Q: The site includes a phenylalanine on a helix, with leucines and charged residues around it. It belongs to a WhiB-like iron-sulfur binding domain protein from an uncultured Caudovirales phage, and the binder is a nanobody, numbered sequentially along its chain.

Target: MTLRQIERKYIELQEAIRNNDGVQCAELPSVFFPNDEPDPESRQVMVDVAKQICNDCPVKLRCFDYALSAGMHGIWGGTTYEERQKLKASS

Starting nanobody: QVQLVESGGGLVQAGGSLRLSCAASGITVSNYVMAWYRQDPGKQRALVARIITLDSITYDDSVKGRFTISRDNAKNTVHLQMNSLKPEDTAVYYCNAFDVTTPEHYWGQGTQVTVSS

Predicted complex (target, then binder):
């Protein structure tokens, strides 16, 4: 995956967000970065909430695809960083 | 209940073309990673083509340039256009839908493709 290909995915994601009048996760950004939370039970709650928000998101797959390609940390497209690393290793 | 139903398989001469279709119900194909797999007798299923988005499509090297995966969101279908078919392409082809969130895979029943020399 080249940097130009990753940049194009970012541009397409931003276009999709704009065409859907934004995304709900912009209102709750902290729950999408569970590894910043020191308490393990609170981290799991953040993951669960973020996945629920992402499940109904109209740009879920583009969000997931970008994060997978770019190596993003945090929750993108309803997936954790650890889940995306696991998918890369198995494909 | 998720259901994937493949169609469009059959018998074709080498060099010919087929178009496989996968009709989905119980899911919206635009929300899933969609793929076609093939299975040879006595072997495990192997990835043929995968589409995450229009900008993220993967093909097995043996089919690059000959096969095209596409998604029709309005009809809730996924297709595999198979051109320049070879006897080696003979297999059962399966539609697959992957929910990245759960994660879970869903499979169709398969459709037979047979390419005669």
């Amino acid at each position: 995956m080249t940097l130009r290909q990753i940049e194009r995915k970012y541009i397409e994601l931003q276009e999709a967000i704009r065409n859907n009048d934004g995304v709900q996760c912009a209102e709750l950004p902290s729950v999408f970065f569970p590894n910043d939370e020191p308490d393990p039970e609170s981290r799991q709650v953040m993951v669960d909430v973020a996945k629920q928000i992402c499940n109904d998101c109209p740009v879920k797959l583009r969000c997931f695809d970008y994060a997978l390609s770019a190596g993003m940390h945090g929750i993108w497209g309803g997936t954790t960083y650890e889940e995306r690393q696991k998918l890369k290793a198995s494909s | 209940q998720v259901q994937l139903v493949e169609s469009g398989g059959g018998l074709v001469q080498a060099g010919g073309s087929l178009r496989l279709s996968c009709a989905a119900s119980g899911i919206t194909v635009s929300n899933y990673v969609m793929a076609w797999y093939r299975q040879d007798p006595g072997k495990q299923r192997a990835l043929v083509a995968r589409i995450i988005t229009l900008d993220s499509i993967t093909y097995d090297d043996s089919v690059k340039g000959r096969f095209t995966i596409s998604r029709d969101n309005a009809k809730n279908t996924v297709h595999l256009q198979m051109n320049s078919l070879k006897p080696e392409d003979t297999a059962v082809y399966y539609c697959n839908a992957f929910d990245v969130t759960t994660p879970e895979h869903y499979w169709g029943q398969g459709t037979q493709v047979t390419v005669s020399s």

What decides each comparison?

A: Structures and outcomes are all computed, so each verdict reflects a predicted interface and no laboratory measurement. Every mutant is built on the incumbent, the best design so far, and compared with it.

Q: What do D55S and S56G do in CDR2?

A: Computed binding goes down, and the model cannot place the mutant reliably. Asp55 forms a salt bridge with target Arg8, though near the like-charged Glu12, and Ser56 hydrogen-bonds to target Lys9 and Asp65. Losing either the charge or the hydroxyl could matter.

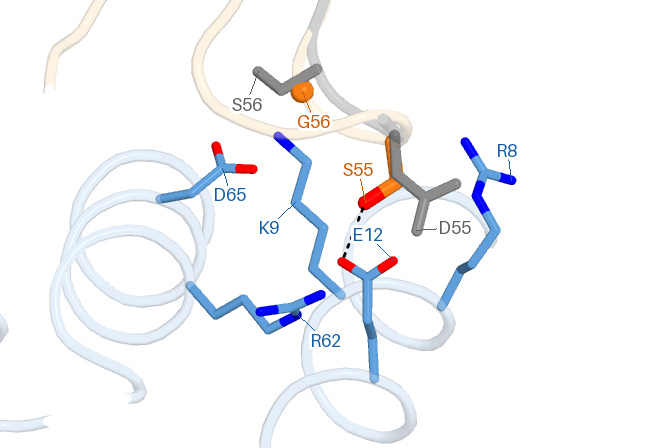
D55S and S56G near target Arg8, Lys9, Glu12 and Asp65, with old side chains gray, new ones orange and target residues blue. Each close-up shows one of several predicted models, with close polar atoms joined by dashes; only those that persist from model to model count as bonds in the text.

Q: What about Y32W with I52F?

A: Computed binding drops sharply, with no dependable pose. Tyr32 in CDR1 only grazes target Leu61, while Ile52 in CDR2 rests against target Phe64 and Asp65. Either larger ring might crowd this surface.

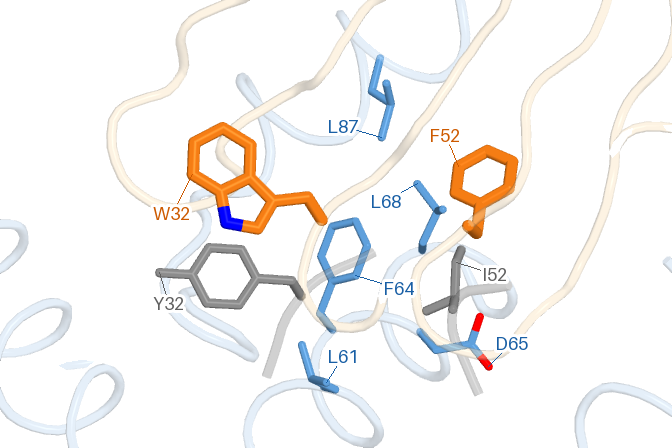
Y32W and I52F beside target Leu61, Phe64 and Asp65.

Q: And S56A alone?

A: Computed binding goes far down, and the placement becomes uncertain. Alanine lacks only serine's hydroxyl, which suggests that the hydrogen bonds to target Lys9 and Asp65 help anchor CDR2.

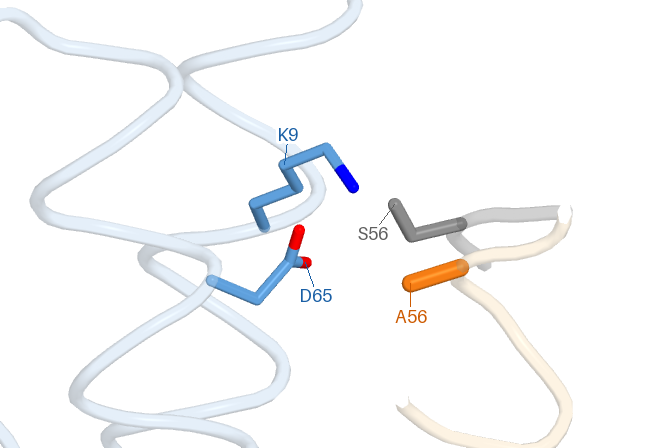
S56A beside target Lys9 and Asp65.

Q: How does Y32N fare?

A: Computed binding goes up, making this the incumbent. Asparagine brushes target Leu61 just as tyrosine does, so its own contacts don't explain the gain. Nearby, binder Thr53 settles against Leu61 and loses its hold on target Asp65.

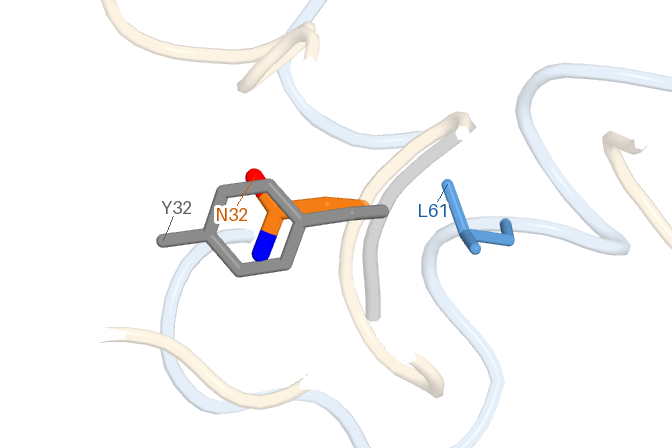
Y32N beside target Leu61.

Q: What follows from N31D with D55Y?

A: A large fall in computed binding. Position 31 in CDR1 stays at the fringe of target Lys60 and Leu61. Asp55, which in the incumbent pairs with target Arg62, becomes a tyrosine lying against target Arg8 and Glu12 and hydrogen-bonding to the latter. Binder Thr53 regains its bond to Asp65, while binder Val100 leaves Leu61. Losing the salt bridge may contribute.

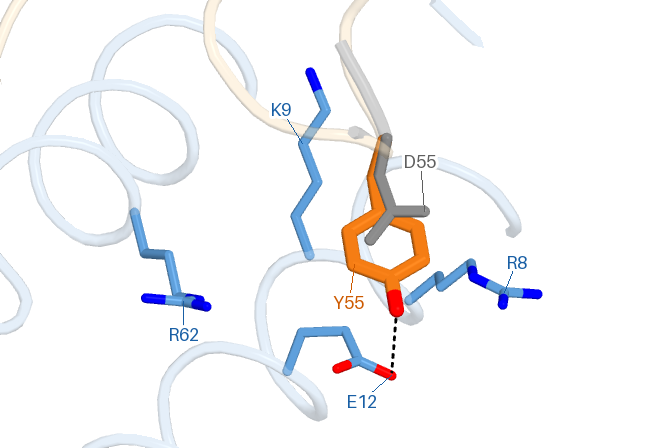
D55Y among target Arg8, Lys9, Glu12 and Arg62.

Q: And N31D by itself?

A: Computed binding holds level, so the change is not kept, despite a new backbone hydrogen bond with target Lys60. The preceding fall therefore seems to involve Tyr55, alone or combined with Asp31.

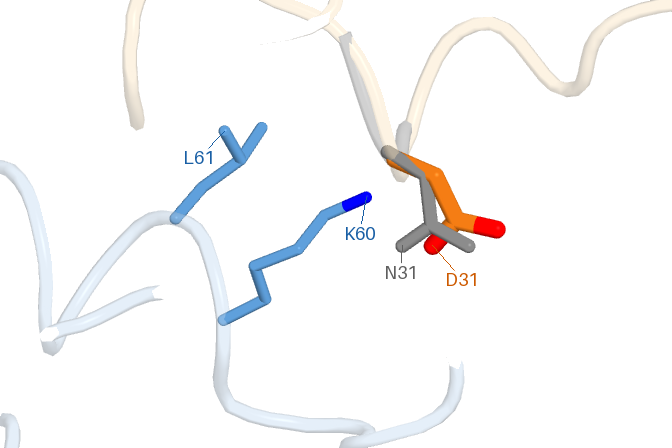
N31D near target Lys60 and Leu61.

Q: What about T53N, D55W and T101Y?

A: Computed binding goes down steeply, and no reliable pose emerges. Thr53 lies against target Leu61 and Arg62, Asp55 pairs with Arg62, and Thr101 in CDR3 touches target Lys51, with a backbone hydrogen bond. All three contacts are altered together, so no one change can be blamed.

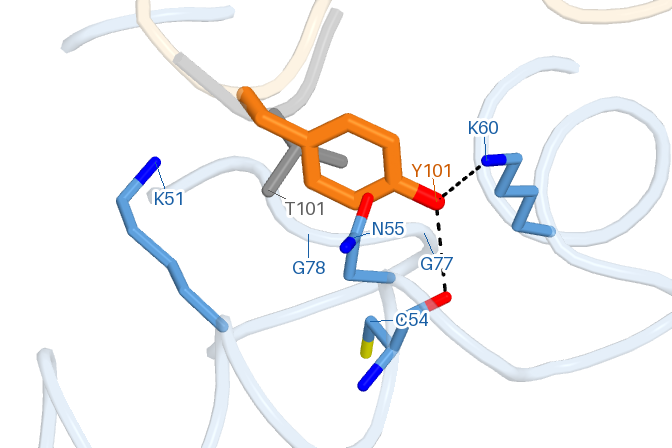
T101Y near target Lys51, Asn55 and Gly78.

Q: How do S30G and I52M compare?

A: Computed binding is far lower, with the nanobody's position unresolved. Ser30 in CDR1 hardly reaches target Leu61. Ile52 has now been replaced in two losing mutants, hinting that its branched shape suits target Phe64, though neither isolates it.

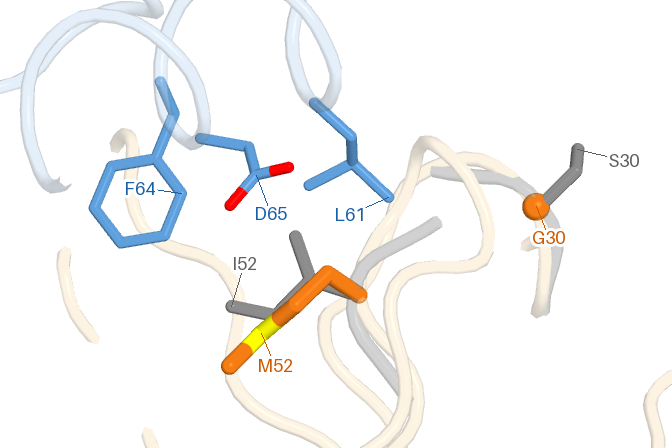
I52M and S30G, laid onto the earlier design's pose, near target Leu61, Phe64 and Asp65.

Q: And D55G with T101I?

A: Computed binding plunges, leaving no trustworthy pose. Glycine cannot pair with target Arg62 and may loosen CDR2, while isoleucine puts a larger, nonpolar group by target Lys51. Either could be responsible.

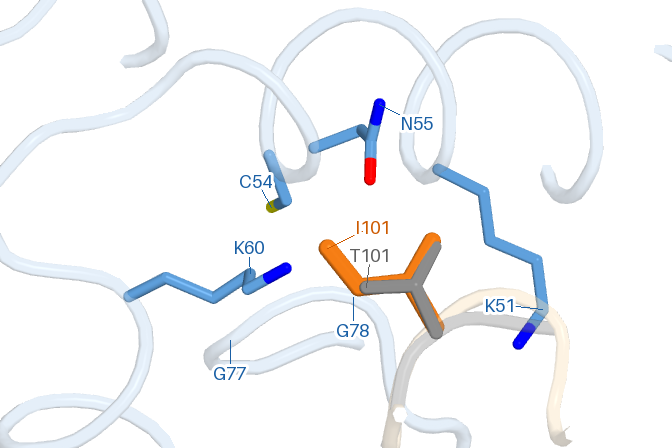
T101I, laid onto the earlier design's pose, near target Lys51, Asn55 and Gly78.

Q: What do S56A and V100Y do?

A: They send computed binding far down, and the model finds no settled placement. Val100 in CDR3 nestles against target Leu61, Phe64 and Thr79, where tyrosine might be too large. But removing the Ser56 hydroxyl is already costly alone, so this says little about position 100.

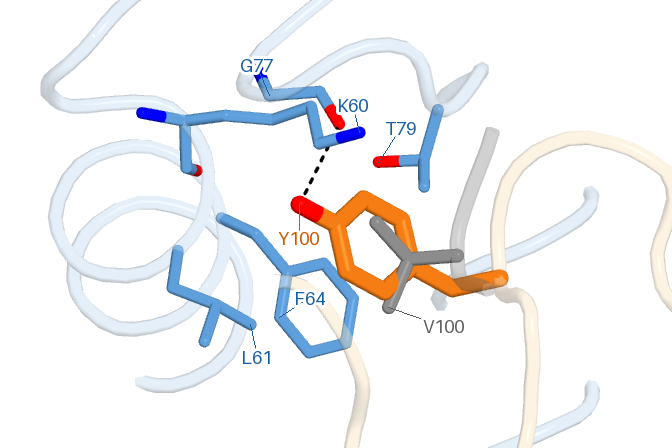
V100Y among target Leu61, Phe64 and Thr79.

Q: What about S30L with V33L in CDR1?

A: Computed binding falls a long way, and the pose is in doubt. Both original residues skim target Leu61, and Val33 also skims Phe64. A light contact evidently need not mean room for a leucine.

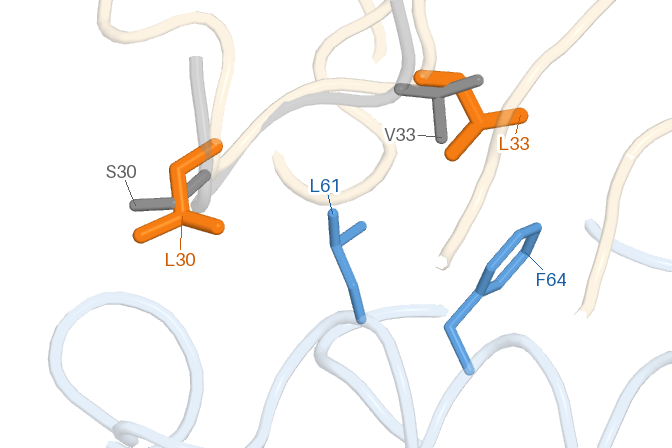
S30L and V33L near target Leu61 and Phe64.

Q: How do L54E, D55Y and D99E fare?

A: Computed binding goes up, and all three enter the incumbent. In CDR3, Asp99 only approaches target Asn55 and Lys60, whereas the longer glutamate forms a salt bridge with Lys60. Tyr55 gives up the Arg62 pairing but lies against target Glu12 without charge repulsion. Position 54 makes no lasting contact before or after. The new bridge is a plausible cause, though not isolated, and the effect of Tyr55 appears to depend on its companions.

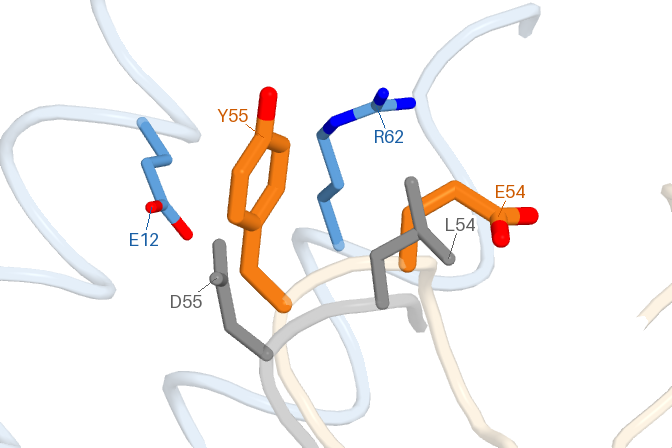
D55Y and L54E near target Glu12 and Arg62.

Q: And Y55W with V100T?

A: Computed binding stays about the same, and the incumbent stands. Tryptophan covers target Glu12 as tyrosine does. Thr100 keeps target Phe64 and Thr79 but trades Lys60 and Leu61 for a hydrogen bond to the Gly77 backbone. Binder Thr101 shifts its packing from target Lys51 to Asn55 and Gly78, hydrogen-bonding to Asn55. Gains and losses may cancel.

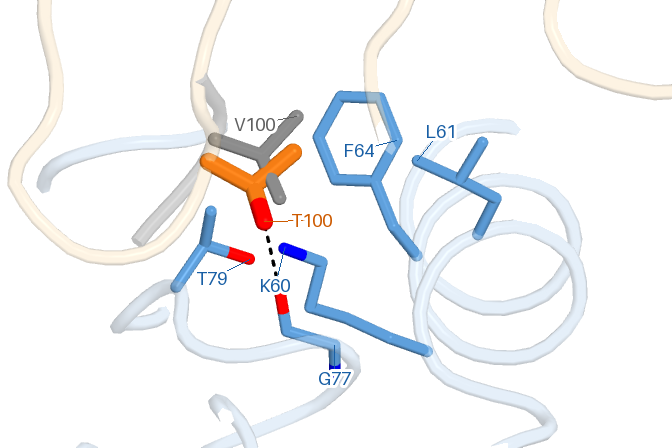
V100T among target Lys60, Leu61, Phe64, Gly77 and Thr79.

Q: What comes of T53Q with Y55K?

A: Computed binding goes down. Gln53 hydrogen-bonds to target Arg62 and Asp65 but loses threonine's contact with Leu61. Lys55 touches target Glu12 without forming a salt bridge. The added polar bonds may not repay the lost nonpolar contact or ring.

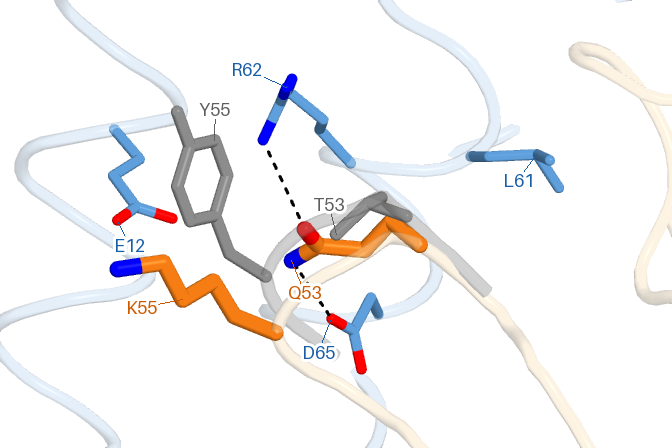
T53Q and Y55K near target Glu12, Leu61, Arg62 and Asp65.

Q: And N32R with T53V?

A: Computed binding rises, and both changes carry forward. Arg32, like asparagine, only grazes target Leu61. Valine swaps threonine's hydroxyl for a methyl, keeping target Leu61 and Arg62 and adding Asp65. Binder Tyr55 now reaches target Lys9, and binder Thr101 moves its packing from Lys51 to Asn55, with a hydrogen bond. A snugger fit at 53 is plausible, but Arg32 may contribute.

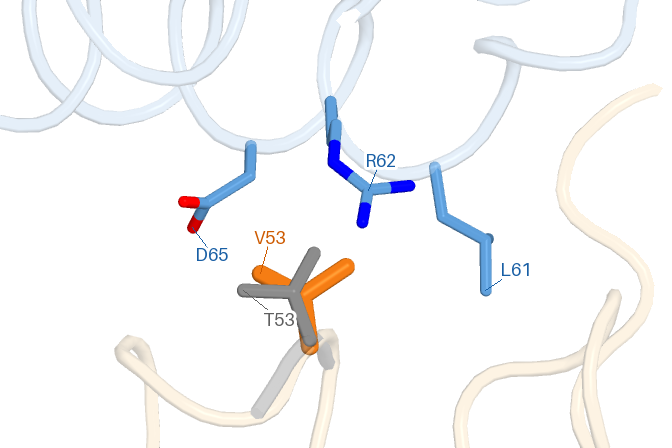
T53V beside target Leu61, Arg62 and Asp65.

Q: What about Y55G with E99D?

A: Computed binding goes down heavily, with no convincing pose. Glycine removes the ring lying against target Lys9 and Glu12, and aspartate is probably too short to pair with target Lys60. Their shares cannot be separated.

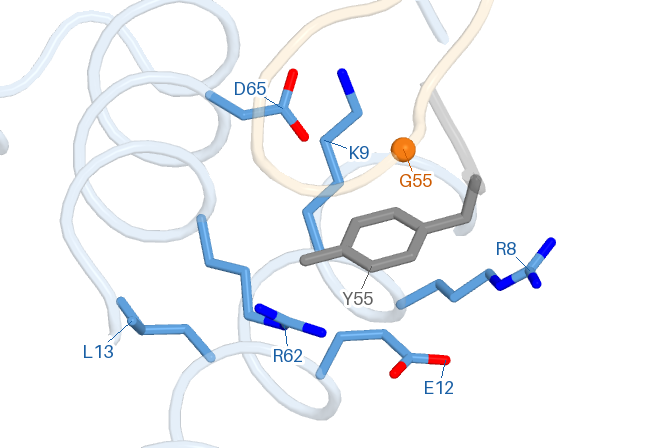
Y55G, laid onto the earlier design's pose, near target Arg8, Lys9, Glu12 and Arg62.

Q: And T58K in CDR2?

A: Computed binding is essentially unchanged, so threonine stays. It has no consistent target contact, and lysine merely brushes target Ser91, suggesting a peripheral position.

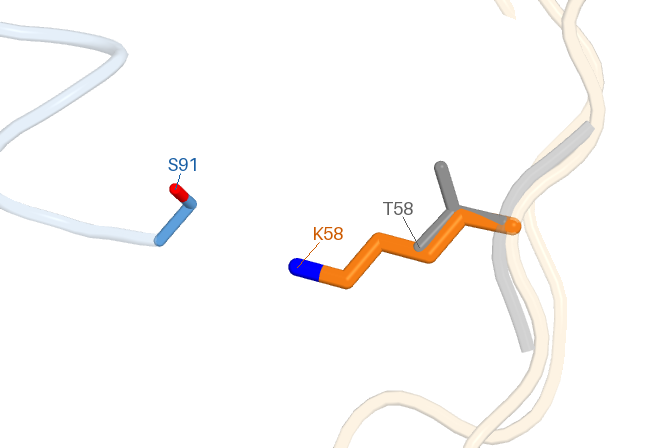
T58K near target Ser91.

Q: Which design is best overall?

A: The one carrying Y32R, T53V, L54E, D55Y and D99E. Its computed binding is far above the start's, and its interface is confidently predicted.

Final nanobody: QVQLVESGGGLVQAGGSLRLSCAASGITVSNRVMAWYRQDPGKQRALVARIIVEYSITYDDSVKGRFTISRDNAKNTVHLQMNSLKPEDTAVYYCNAFEVTTPEHYWGQGTQVTVSS

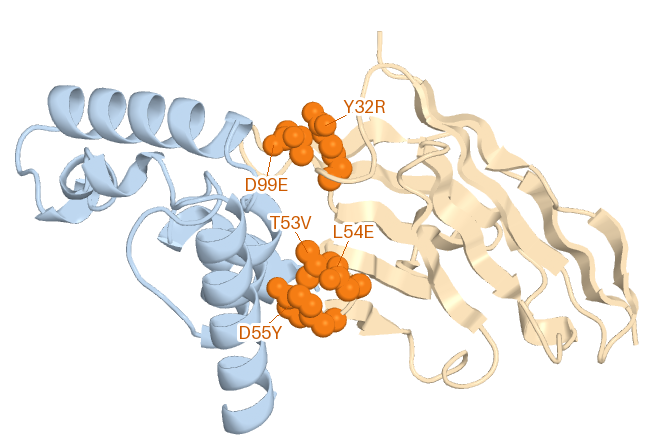
The final complex, with target pale blue, binder pale orange and side chains that differ from the start as orange spheres.

Q: What does this target want from a binder?

A: The predictions favor compact, branched side chains around target Leu61 and Phe64, supplied by binder Val33, Ile52, Val53 and Val100, with Phe98 against target Leu87. Around these, they favor the Ser56 hydroxyl for target Lys9 and Asp65, a glutamate at 99 to reach target Lys60, and Thr101 by target Lys51 and Asn55. An aromatic ring at 55 suits target Glu12 in designs that also carry Glu54 and Glu99.

The clearest thing to avoid is losing the Ser56 hydroxyl. Bulkier residues at 33, 52, 100 or 101 and glycine at 55 also look unfavorable, though they appear only alongside other changes. Extra hydrogen bonds do not by themselves ensure higher predicted binding.